The target is 24727_t:CDS:1 from Dentiscutata erythropus, possibly a single domain of that protein.

Target sequence: MGFESGTPGLVKDLLNRAEFLMGNSICVLYSKRLEKVQRVFVNFAHWVGLHPYPASNELLAAFLAWLELSKRVAEMPTCLTAIARGHKVRGLVDSTKGSQIRLIVEEST

Starting minibinder sequence: MLKEIYEQLKNIYEDVKYSYESGIPMSAELVDDIIKGLEKYTENEEIKKELRELLGLEIKEKVKKLLKLFEEILEEIKKKIEENQ

Folding the sequences together gives this model.
């Protein structure tokens, strides 16, 4: 089935679809970056013997302290964003917005 | 397809907004990747120019201006979705 050459909107939609399927869109790349960070957090939670979701204030504080001791303070904002996203997609209360967590990040930066 | 792209971009926008409102900055590398990736989702040449200019800014100002441009891009996409109904 041939396409009319004068339908640029359809062609643009098909190209955007192909790019999405090939994983080159920022939507896919961003999700992959957050998944990597979420995996680090989940592995940490398992290592200390706590549930990653919902994350307790104790778990979050321990994770942030671990990032600091590992000299990864610059990663704290992205990690918290990924953890917040993990709570949102699961319909859980987002513990990353707590004032205690915010203070830790502010003091470490 | 366009609705899926809109929702995924909106999720990224909400994360950037979270960073700005909380005062907890995202990594500069992640912010720059977002800025570079947004250019293809707008047909407005002035917005494309403004996105490119963001790359040279300090992280706090970069995120603040990124939010405004992101909102404009999302509105542009939303209008296209409505026009296709």
């Amino acid at each position: 089935m041939g396409f009319e050459s004068g339908t640029p909107g359809l062609v643009k939609d098909l190209l955007n679809r192909a790019e999405f399927l090939m994983g080159n869109s920022i939507c896919v790349l961003y999700s992959k970056r957050l998944e990597k960070v979420q995996r680090v957090f989940v592995n940490f939670a398992h290592w200390v013997g706590l549930h990653p979701y919902p994350a307790s204030n104790e778990l979050l504080a321990a994770f942030l302290a671990w990032l600091e001791l590992s000299k990864r303070v610059a990663e704290m904002p992205t990690c918290l964003t990924a953890i917040a996203r993990g709570h949102k997609v699961r319909g859980l209360v987002d513990s990353t917005k707590g004032s205690q967590i915010r203070l830790i990040v502010e003091e470490s930066t | 397809m366009l609705k899926e792209i809109y929702e995924q971009l909106k999720n990224i926008y909400e994360d950037v907004k979270y960073s700005y409102e909380s005062g907890i900055p995202m990594s500069a590398e992640l912010v720059d990747d977002i800025i570079k990736g947004l250019e293809k989702y707008t047909e407005n040449e002035e917005i494309k120019k403004e996105l490119r200019e963001l790359l040279g800014l300090e992280i706090k100002e970069k995120v603040k201006k990124l939010l405004k441009l992101f909102e404009e891009i999302l509105e542009e996409i939303k209008k296209k979705i409505e026009e296709n109904q």

All structures and binding effects here are computed and still await experimental confirmation.

The first design makes two edits to the binder, p.Ile5Thr and p.Glu29Met. Ile5, in the first helix, grazes target Cys27, while Glu29, in the second, forms a salt bridge with target Arg33. The predicted effect on affinity is negligible. Thr5 finds no lasting partner, and Met29 lies against target Asp13 and Arg17. Binder Glu4 loses its salt bridge to target Arg17, and binder Asn11 gains a hydrogen bond to target Arg85, so gains and losses may cancel. The starting binder remains the running best.

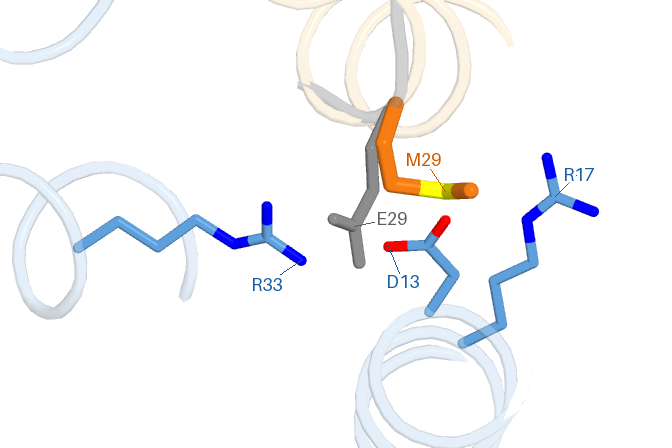
The p.Glu29Met edit with target Asp13, Arg17 and Arg33, showing the old side chain in gray, the new one in orange and target residues in blue. Dashes in these pictures mark polar contacts in a single prediction; the text goes by what most predictions agree on, which may be fewer bonds.

Next come p.Asp15Ala and p.Tyr41Ser. On the first helix, Asp15 hydrogen-bonds to target Tyr30, rests against it and Thr81, and forms a salt bridge with Arg85. Tyr41, in a binder loop, brushes target Ser25, Ile26 and Cys27. With both edits, the complex is predicted to form less readily, and the binder has no reliable placement. Alanine cannot make the aspartate's polar bonds, a plausible cause, though the lost ring at 41 could also matter. Neither edit is kept.

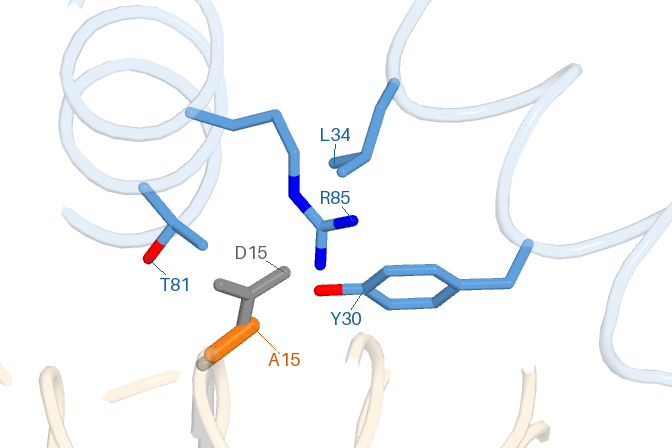
The p.Asp15Ala edit on the earlier design's pose, with target Tyr30, Thr81 and Arg85.

The edits p.Ser19Asn and p.Ser22Trp replace two first-helix serines that have no steady contact with the target. The binder carrying them is predicted to outperform the running best. Asn19 hydrogen-bonds to target Thr81, and Trp22 lies against target Lys97. The pose shifts, giving binder Asp15 another salt bridge, to target Lys88, while binder Ile24 leaves target Pro77. Longer side chains probably reach surface that the serines could not, although the credit cannot be divided between them. This design becomes the running best.

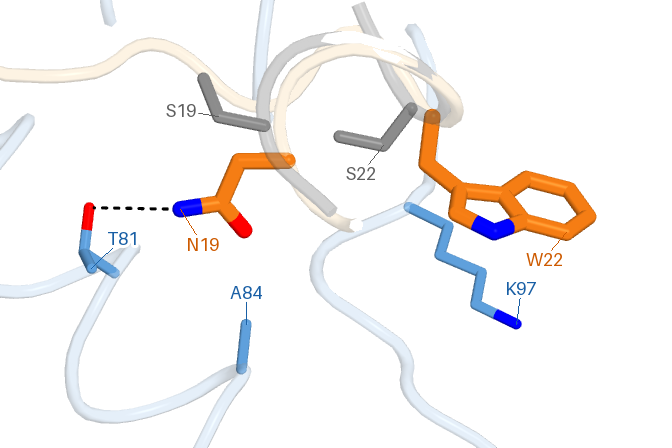
The p.Ser19Asn and p.Ser22Trp edits with target Thr81, Ala84 and Lys97.

The edit p.Leu9Glu changes a first-helix leucine that sits against target Cys27. With it present, the binder's hold is expected to loosen greatly. No dependable docked arrangement emerges. A carboxylate is costly to shield from water, and the cysteine offers no opposite charge, so this spot probably needs a nonpolar side chain. Leu9 stays.

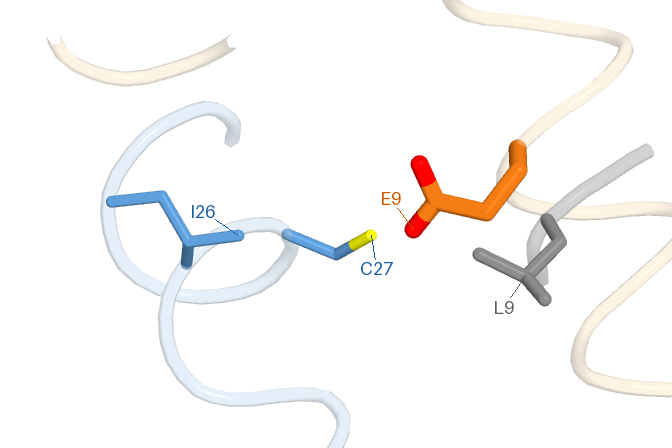
The p.Leu9Glu edit with target Ile26 and Cys27.

In p.Tyr18Asp, the outgoing first-helix tyrosine touches target Ala84, Asp94 and Lys97 and hydrogen-bonds to Asp94. The predicted effect on affinity is strongly beneficial. Asp18 trades those contacts for a salt bridge with target Lys88. Binder Asn11 regains a backbone hydrogen bond with target Arg85, and binder Ile24 reaches target Arg102. A short acid seems to suit this basic patch better than a bulky ring, even a well-connected one. The design is the new running best.

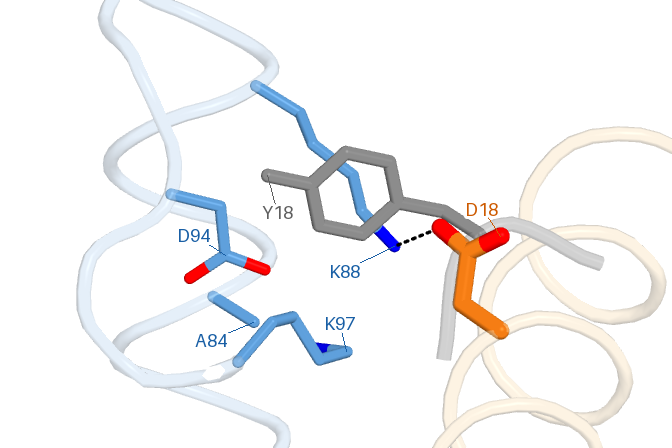
The p.Tyr18Asp edit with target Ala84, Lys88, Asp94 and Lys97.

The following design makes p.Ile34Tyr in the second helix, where isoleucine nestles against target Ile26 and Tyr30. Upon this edit, the complex is predicted to form much less readily. The binder's position becomes uncertain, perhaps because a long, rigid ring with a polar tip fits poorly where a compact hydrocarbon sat. The edit is dropped.

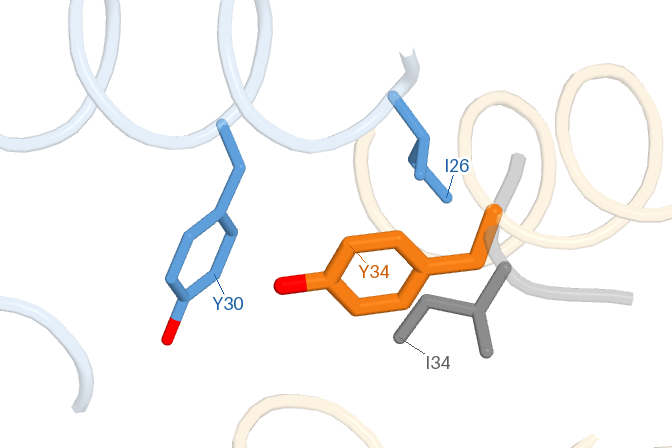
The p.Ile34Tyr edit with target Ile26 and Tyr30.

The edit p.Glu29Tyr returns to a glutamate that, in the running best, only skims target Arg33. This binder is predicted to underperform the running best. Tyr29 does lie against the arginine, so the contacts do not explain the decline. Nor is lost charge a sufficient reason, since methionine was tolerated here alongside p.Ile5Thr. Glu29 is retained.

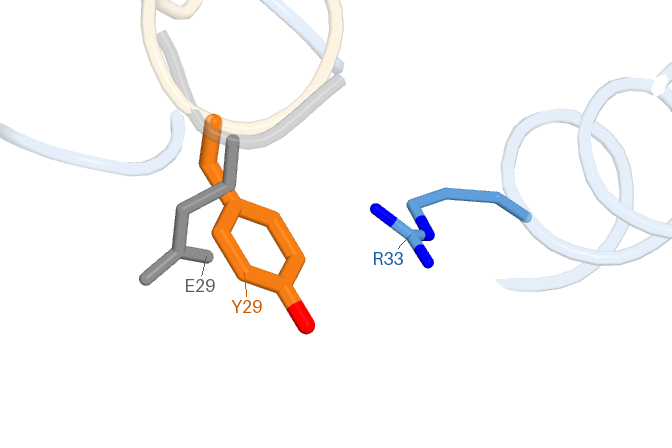
The p.Glu29Tyr edit with target Arg33.

Another design pairs p.Asp15Gln with p.Leu30Phe. Asp15 now links target Tyr30, Arg85 and Lys88, and the binder's second-helix Leu30 rests against target Tyr30 and Arg33. With both edits present, the hold should loosen sharply, according to the prediction. The binder settles into no trustworthy pose. Glutamine can hydrogen-bond but cannot form salt bridges, and phenylalanine may crowd the target's tyrosine; either could be responsible. The running best stands.

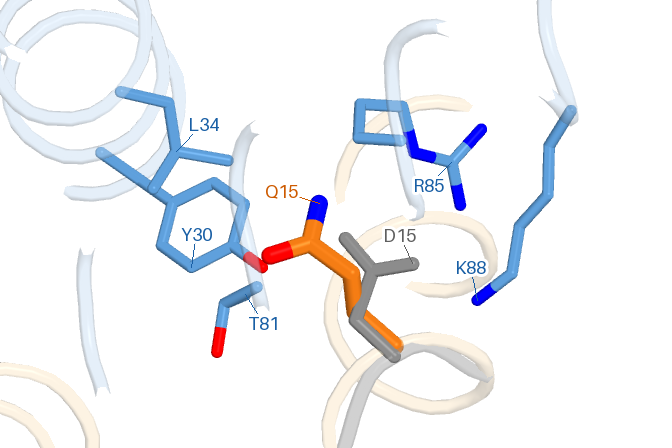
The p.Asp15Gln edit on the earlier design's pose, with target Tyr30, Arg85 and Lys88.

The edit p.Ile12Asp replaces a first-helix isoleucine in contact with target Ile26 and Tyr30. The computed effect on affinity is strongly detrimental. Asp12 still touches target Tyr30 and gains a salt bridge with Arg85, but it leaves Ile26, and the pose shifts so that binder Gln8 and Leu9 come off target Cys27. The new ion pair apparently cannot repay the disruption of this nonpolar cluster. Ile12 stays.

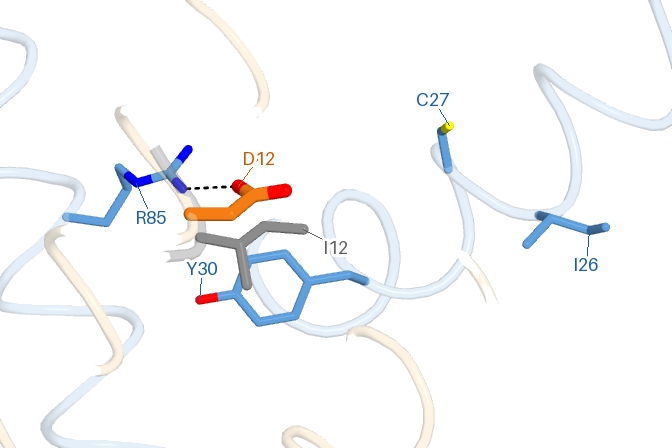
The p.Ile12Asp edit with target Ile26, Cys27, Tyr30 and Arg85.

In the loop between the binder's first two helices, p.Ser27Val replaces a serine that lightly touches target Pro77 and Thr78. Upon this edit, the complex is predicted to form more readily. Val27 sits against target Pro77, and binder Trp22 gains contact with target Leu80 and a hydrogen bond to the backbone of Lys97, while binder Pro25 leaves target Val105. A small hydrophobic group likely complements the proline ring better than a hydroxyl does. This design takes over as the running best.

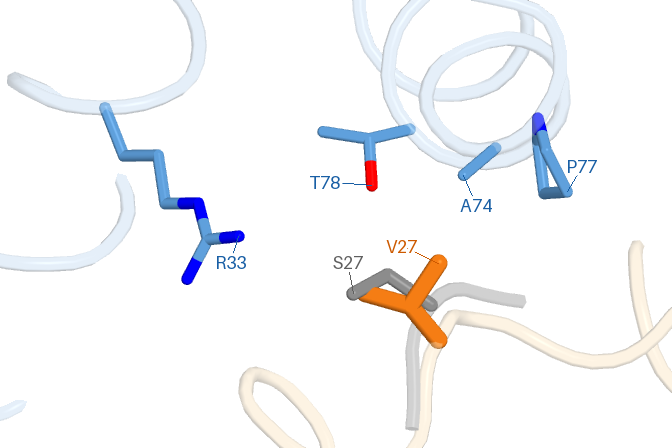
The p.Ser27Val edit with target Ala74, Pro77 and Thr78.

Next is p.Asn11Tyr, at a first-helix asparagine that lies against target Arg85 and hydrogen-bonds with it, including through backbone. The binder carrying this edit is predicted to fall far short of the running best. It cannot be placed on the target with confidence. The small amide probably allows a close polar fit that a large ring cannot reproduce. Asn11 is kept.

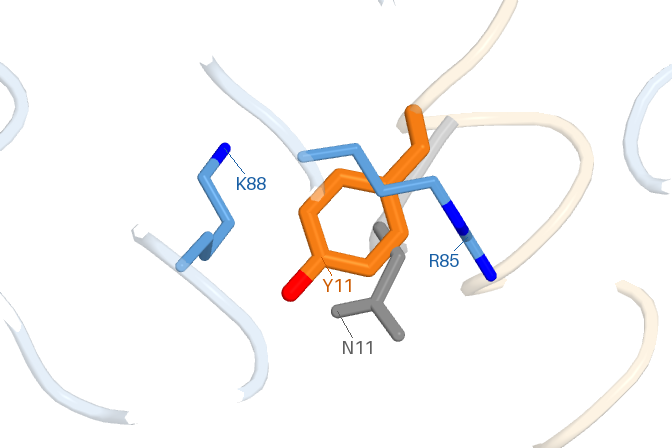
The p.Asn11Tyr edit with target Arg85 and Lys88.

The edit p.Ile34Gln revisits the isoleucine that contacts target Ile26 and Tyr30. With glutamine there, the modelled hold loosens greatly. Gln34 keeps target Ile26 but loses Tyr30, and farther away binder Trp22 gives up target Leu80 and its hydrogen bond to Lys97. Taken with the tyrosine result, this suggests that position 34 needs a compact, fully nonpolar side chain. The running best is unchanged.

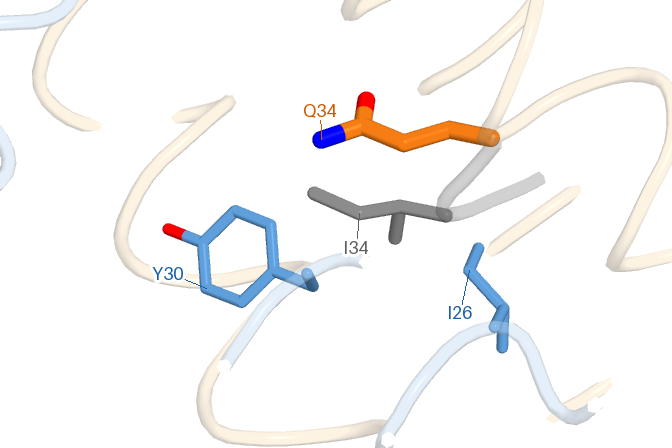
The p.Ile34Gln edit with target Ile26 and Tyr30.

The edit p.Tyr41Lys changes the loop tyrosine that makes only glancing contact with target Ser25, Ile26 and Cys27. The predicted effect on affinity is severely detrimental, and no reliable pose results. Such light contacts do not explain so large a loss. The ring may support the binder's own fold, or a charge may be unwelcome beside this largely nonpolar patch. Tyr41 stays.

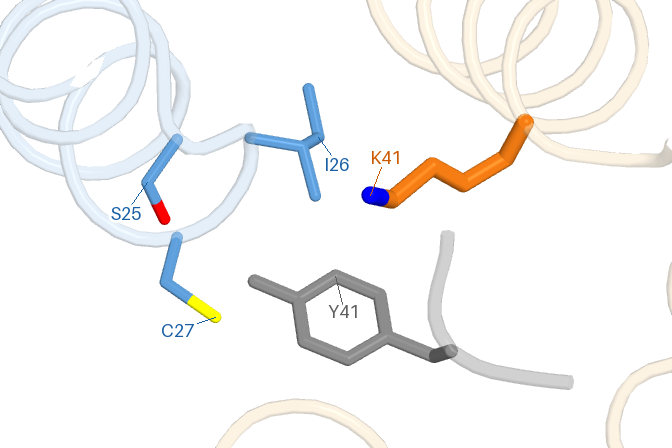
The p.Tyr41Lys edit on the earlier design's pose, with target Ser25, Ile26 and Cys27.

A further design combines p.Gly37Met with p.Tyr41Trp. Gly37, in the second helix, just grazes target Ile26, at the same patch that Tyr41 brushes. With this pair, the complex is expected to form far less readily. Met37 meets target Ile26 and Trp41 meets target Gly23, but binder Ile34 loses target Tyr30. The added bulk may prop the second helix away from its seat, though neither edit can be singled out. Both are discarded.

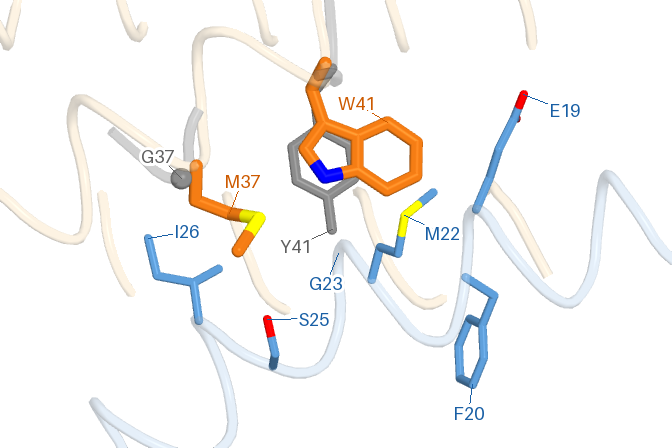
The p.Gly37Met and p.Tyr41Trp edits with target Gly23, Ser25 and Ile26.

The edits p.Asp15Gly and p.Glu29Arg remove two acids. Asp15 bonds with target Tyr30, Arg85 and Lys88, and Glu29, in the running best, forms a salt bridge with target Arg33. The resulting binder is predicted to underperform by a wide margin. Its docking is unresolved. Glycine offers no side-chain bonds and tends to weaken a helix, while Arg29 would face a like charge, so both may contribute. Neither is carried forward.

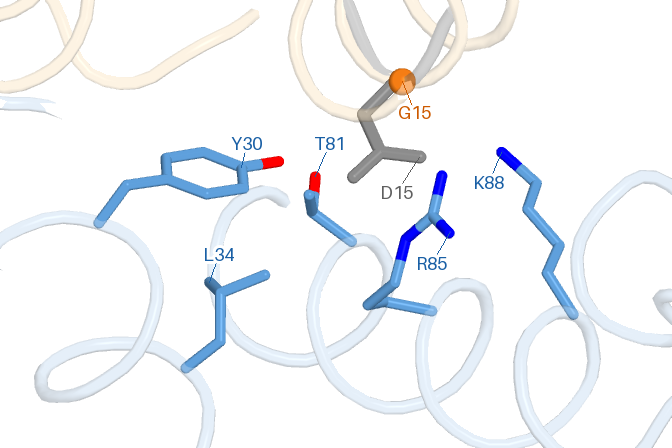
The p.Asp15Gly edit on the earlier design's pose, with target Tyr30, Arg85 and Lys88.

In p.Asp15Ser with p.Leu30Val, the same aspartate is replaced along with the leucine that touches target Tyr30 and Arg33. Given both edits, the hold is predicted to slacken greatly. No convincing placement is found. Serine lacks the charge, and valine has less reach than leucine. Every design lacking Asp15 fares worse, which points to that acid, but each also carries a second edit. The running best remains.

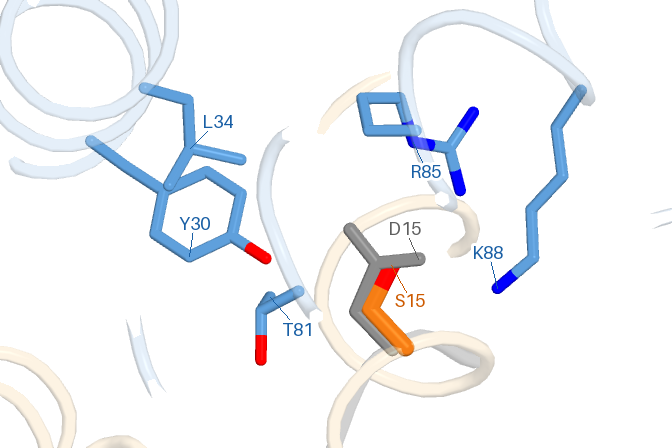
The p.Asp15Ser edit on the earlier design's pose, with target Tyr30, Arg85 and Lys88.

The edit p.Asp18Tyr restores the starting residue in place of an aspartate that pairs with target Lys88 while lying near the like charge of target Asp94. The computed effect on affinity is strongly detrimental. The pose becomes uncertain, although earlier designs docked with Tyr18. The result mirrors the forward edit and supports the value of a small acid beside the lysine. Asp18 is retained.

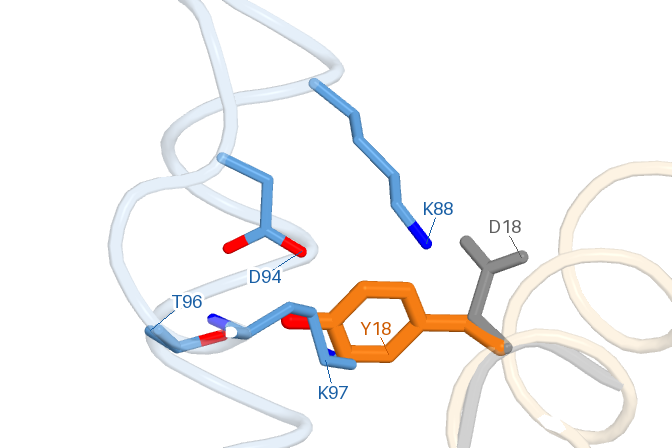
The p.Asp18Tyr edit on the earlier design's pose, with target Lys88, Asp94 and Lys97.

With p.Asp18Glu, the acid between target Lys88 and Asp94 grows by one methylene group. Upon this edit, the complex is predicted to form less readily. Glu18 keeps the salt bridge and remains near target Asp94, but binder Asn11 loses a hydrogen bond to target Arg85. Length seems to matter as well as charge, perhaps because the longer chain nudges the helix. The aspartate stays.

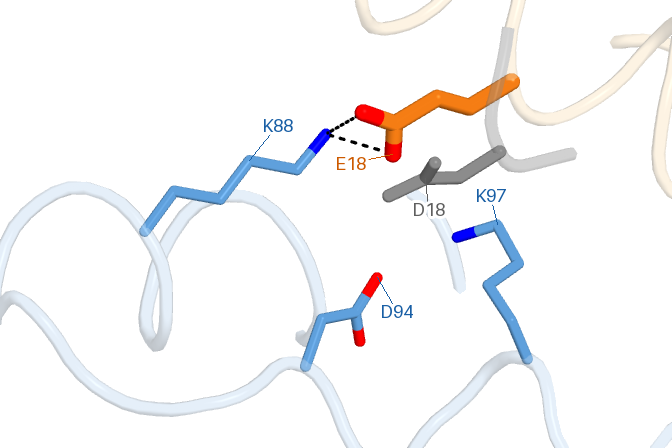
The p.Asp18Glu edit with target Lys88, Asp94 and Lys97.

Another design joins p.Asp18Tyr to p.Trp22Asp. Asp18 pairs with target Lys88, while Trp22 lies among target Leu80, Lys97, Ile101 and Arg102 and hydrogen-bonds to the backbone of Lys97. This binder is predicted to trail the running best by far, and it has no dependable pose. Aspartate could hardly replace the indole's broad surface, but p.Asp18Tyr alone already causes a large loss, so the cost at 22 is unknown. Neither edit is kept.

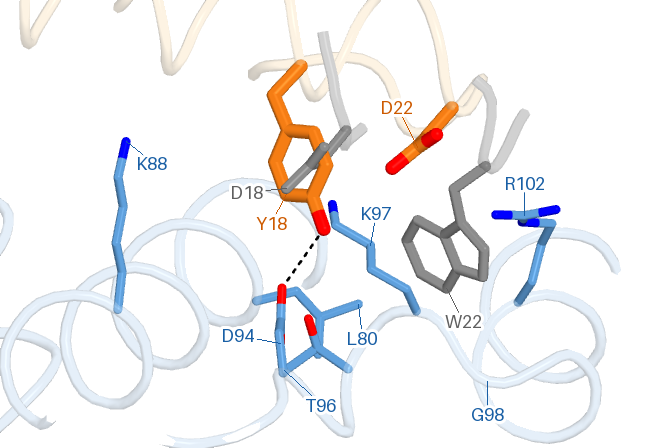
The p.Asp18Tyr and p.Trp22Asp edits on the earlier design's pose, with target Leu80, Lys88, Lys97 and Arg102.

The best design overall carries p.Tyr18Asp, p.Ser19Asn, p.Ser22Trp and p.Ser27Val. It is predicted to bind far better than the starting binder, with a confidently modelled interface.

Final sequence: MLKEIYEQLKNIYEDVKDNYEWGIPMVAELVDDIIKGLEKYTENEEIKKELRELLGLEIKEKVKKLLKLFEEILEEIKKKIEENQ

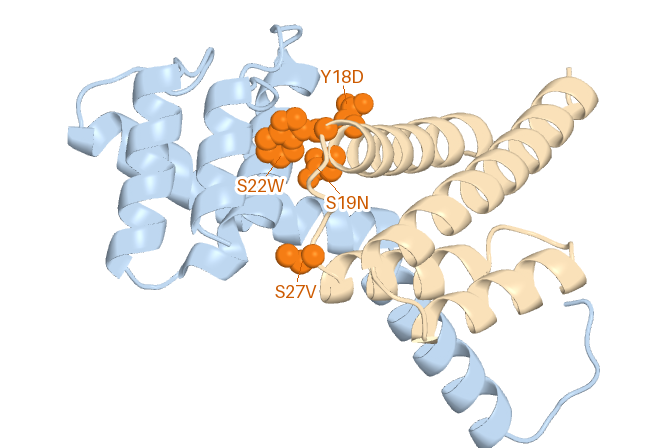
The whole final complex, with the target in pale blue, the binder in pale orange and the side chains that differ from the start as orange spheres.

Against target Ile26, Cys27 and Tyr30, the predictions favor aliphatic side chains: binder Leu9, Ile12 and Ile34, probably with Leu30. Toward target Arg85 and Lys88, they favor short polar and acidic ones, namely Asn11, Asp15 and Asp18, though Asp15 is never tested alone. They also favor a small hydrophobic residue at 27 against target Pro77 and, as a pair, Asn19 at target Thr81 with Trp22 among target Leu80, Lys97, Ile101 and Arg102. Binder Glu29 and Asp33 supply opposite charges to target Arg33, and Tyr41 is worth keeping despite its light contact.

The predictions disfavor acids at binder positions 9 and 12, glutamine at 34, lysine at 41, tyrosine at 11, 18, 29 or 34, and added bulk at 37 and 41 together. At 18, even glutamate appears too long. A new contact or salt bridge is no guarantee of better predicted binding, especially when it displaces the nonpolar contacts around target Ile26 and Tyr30.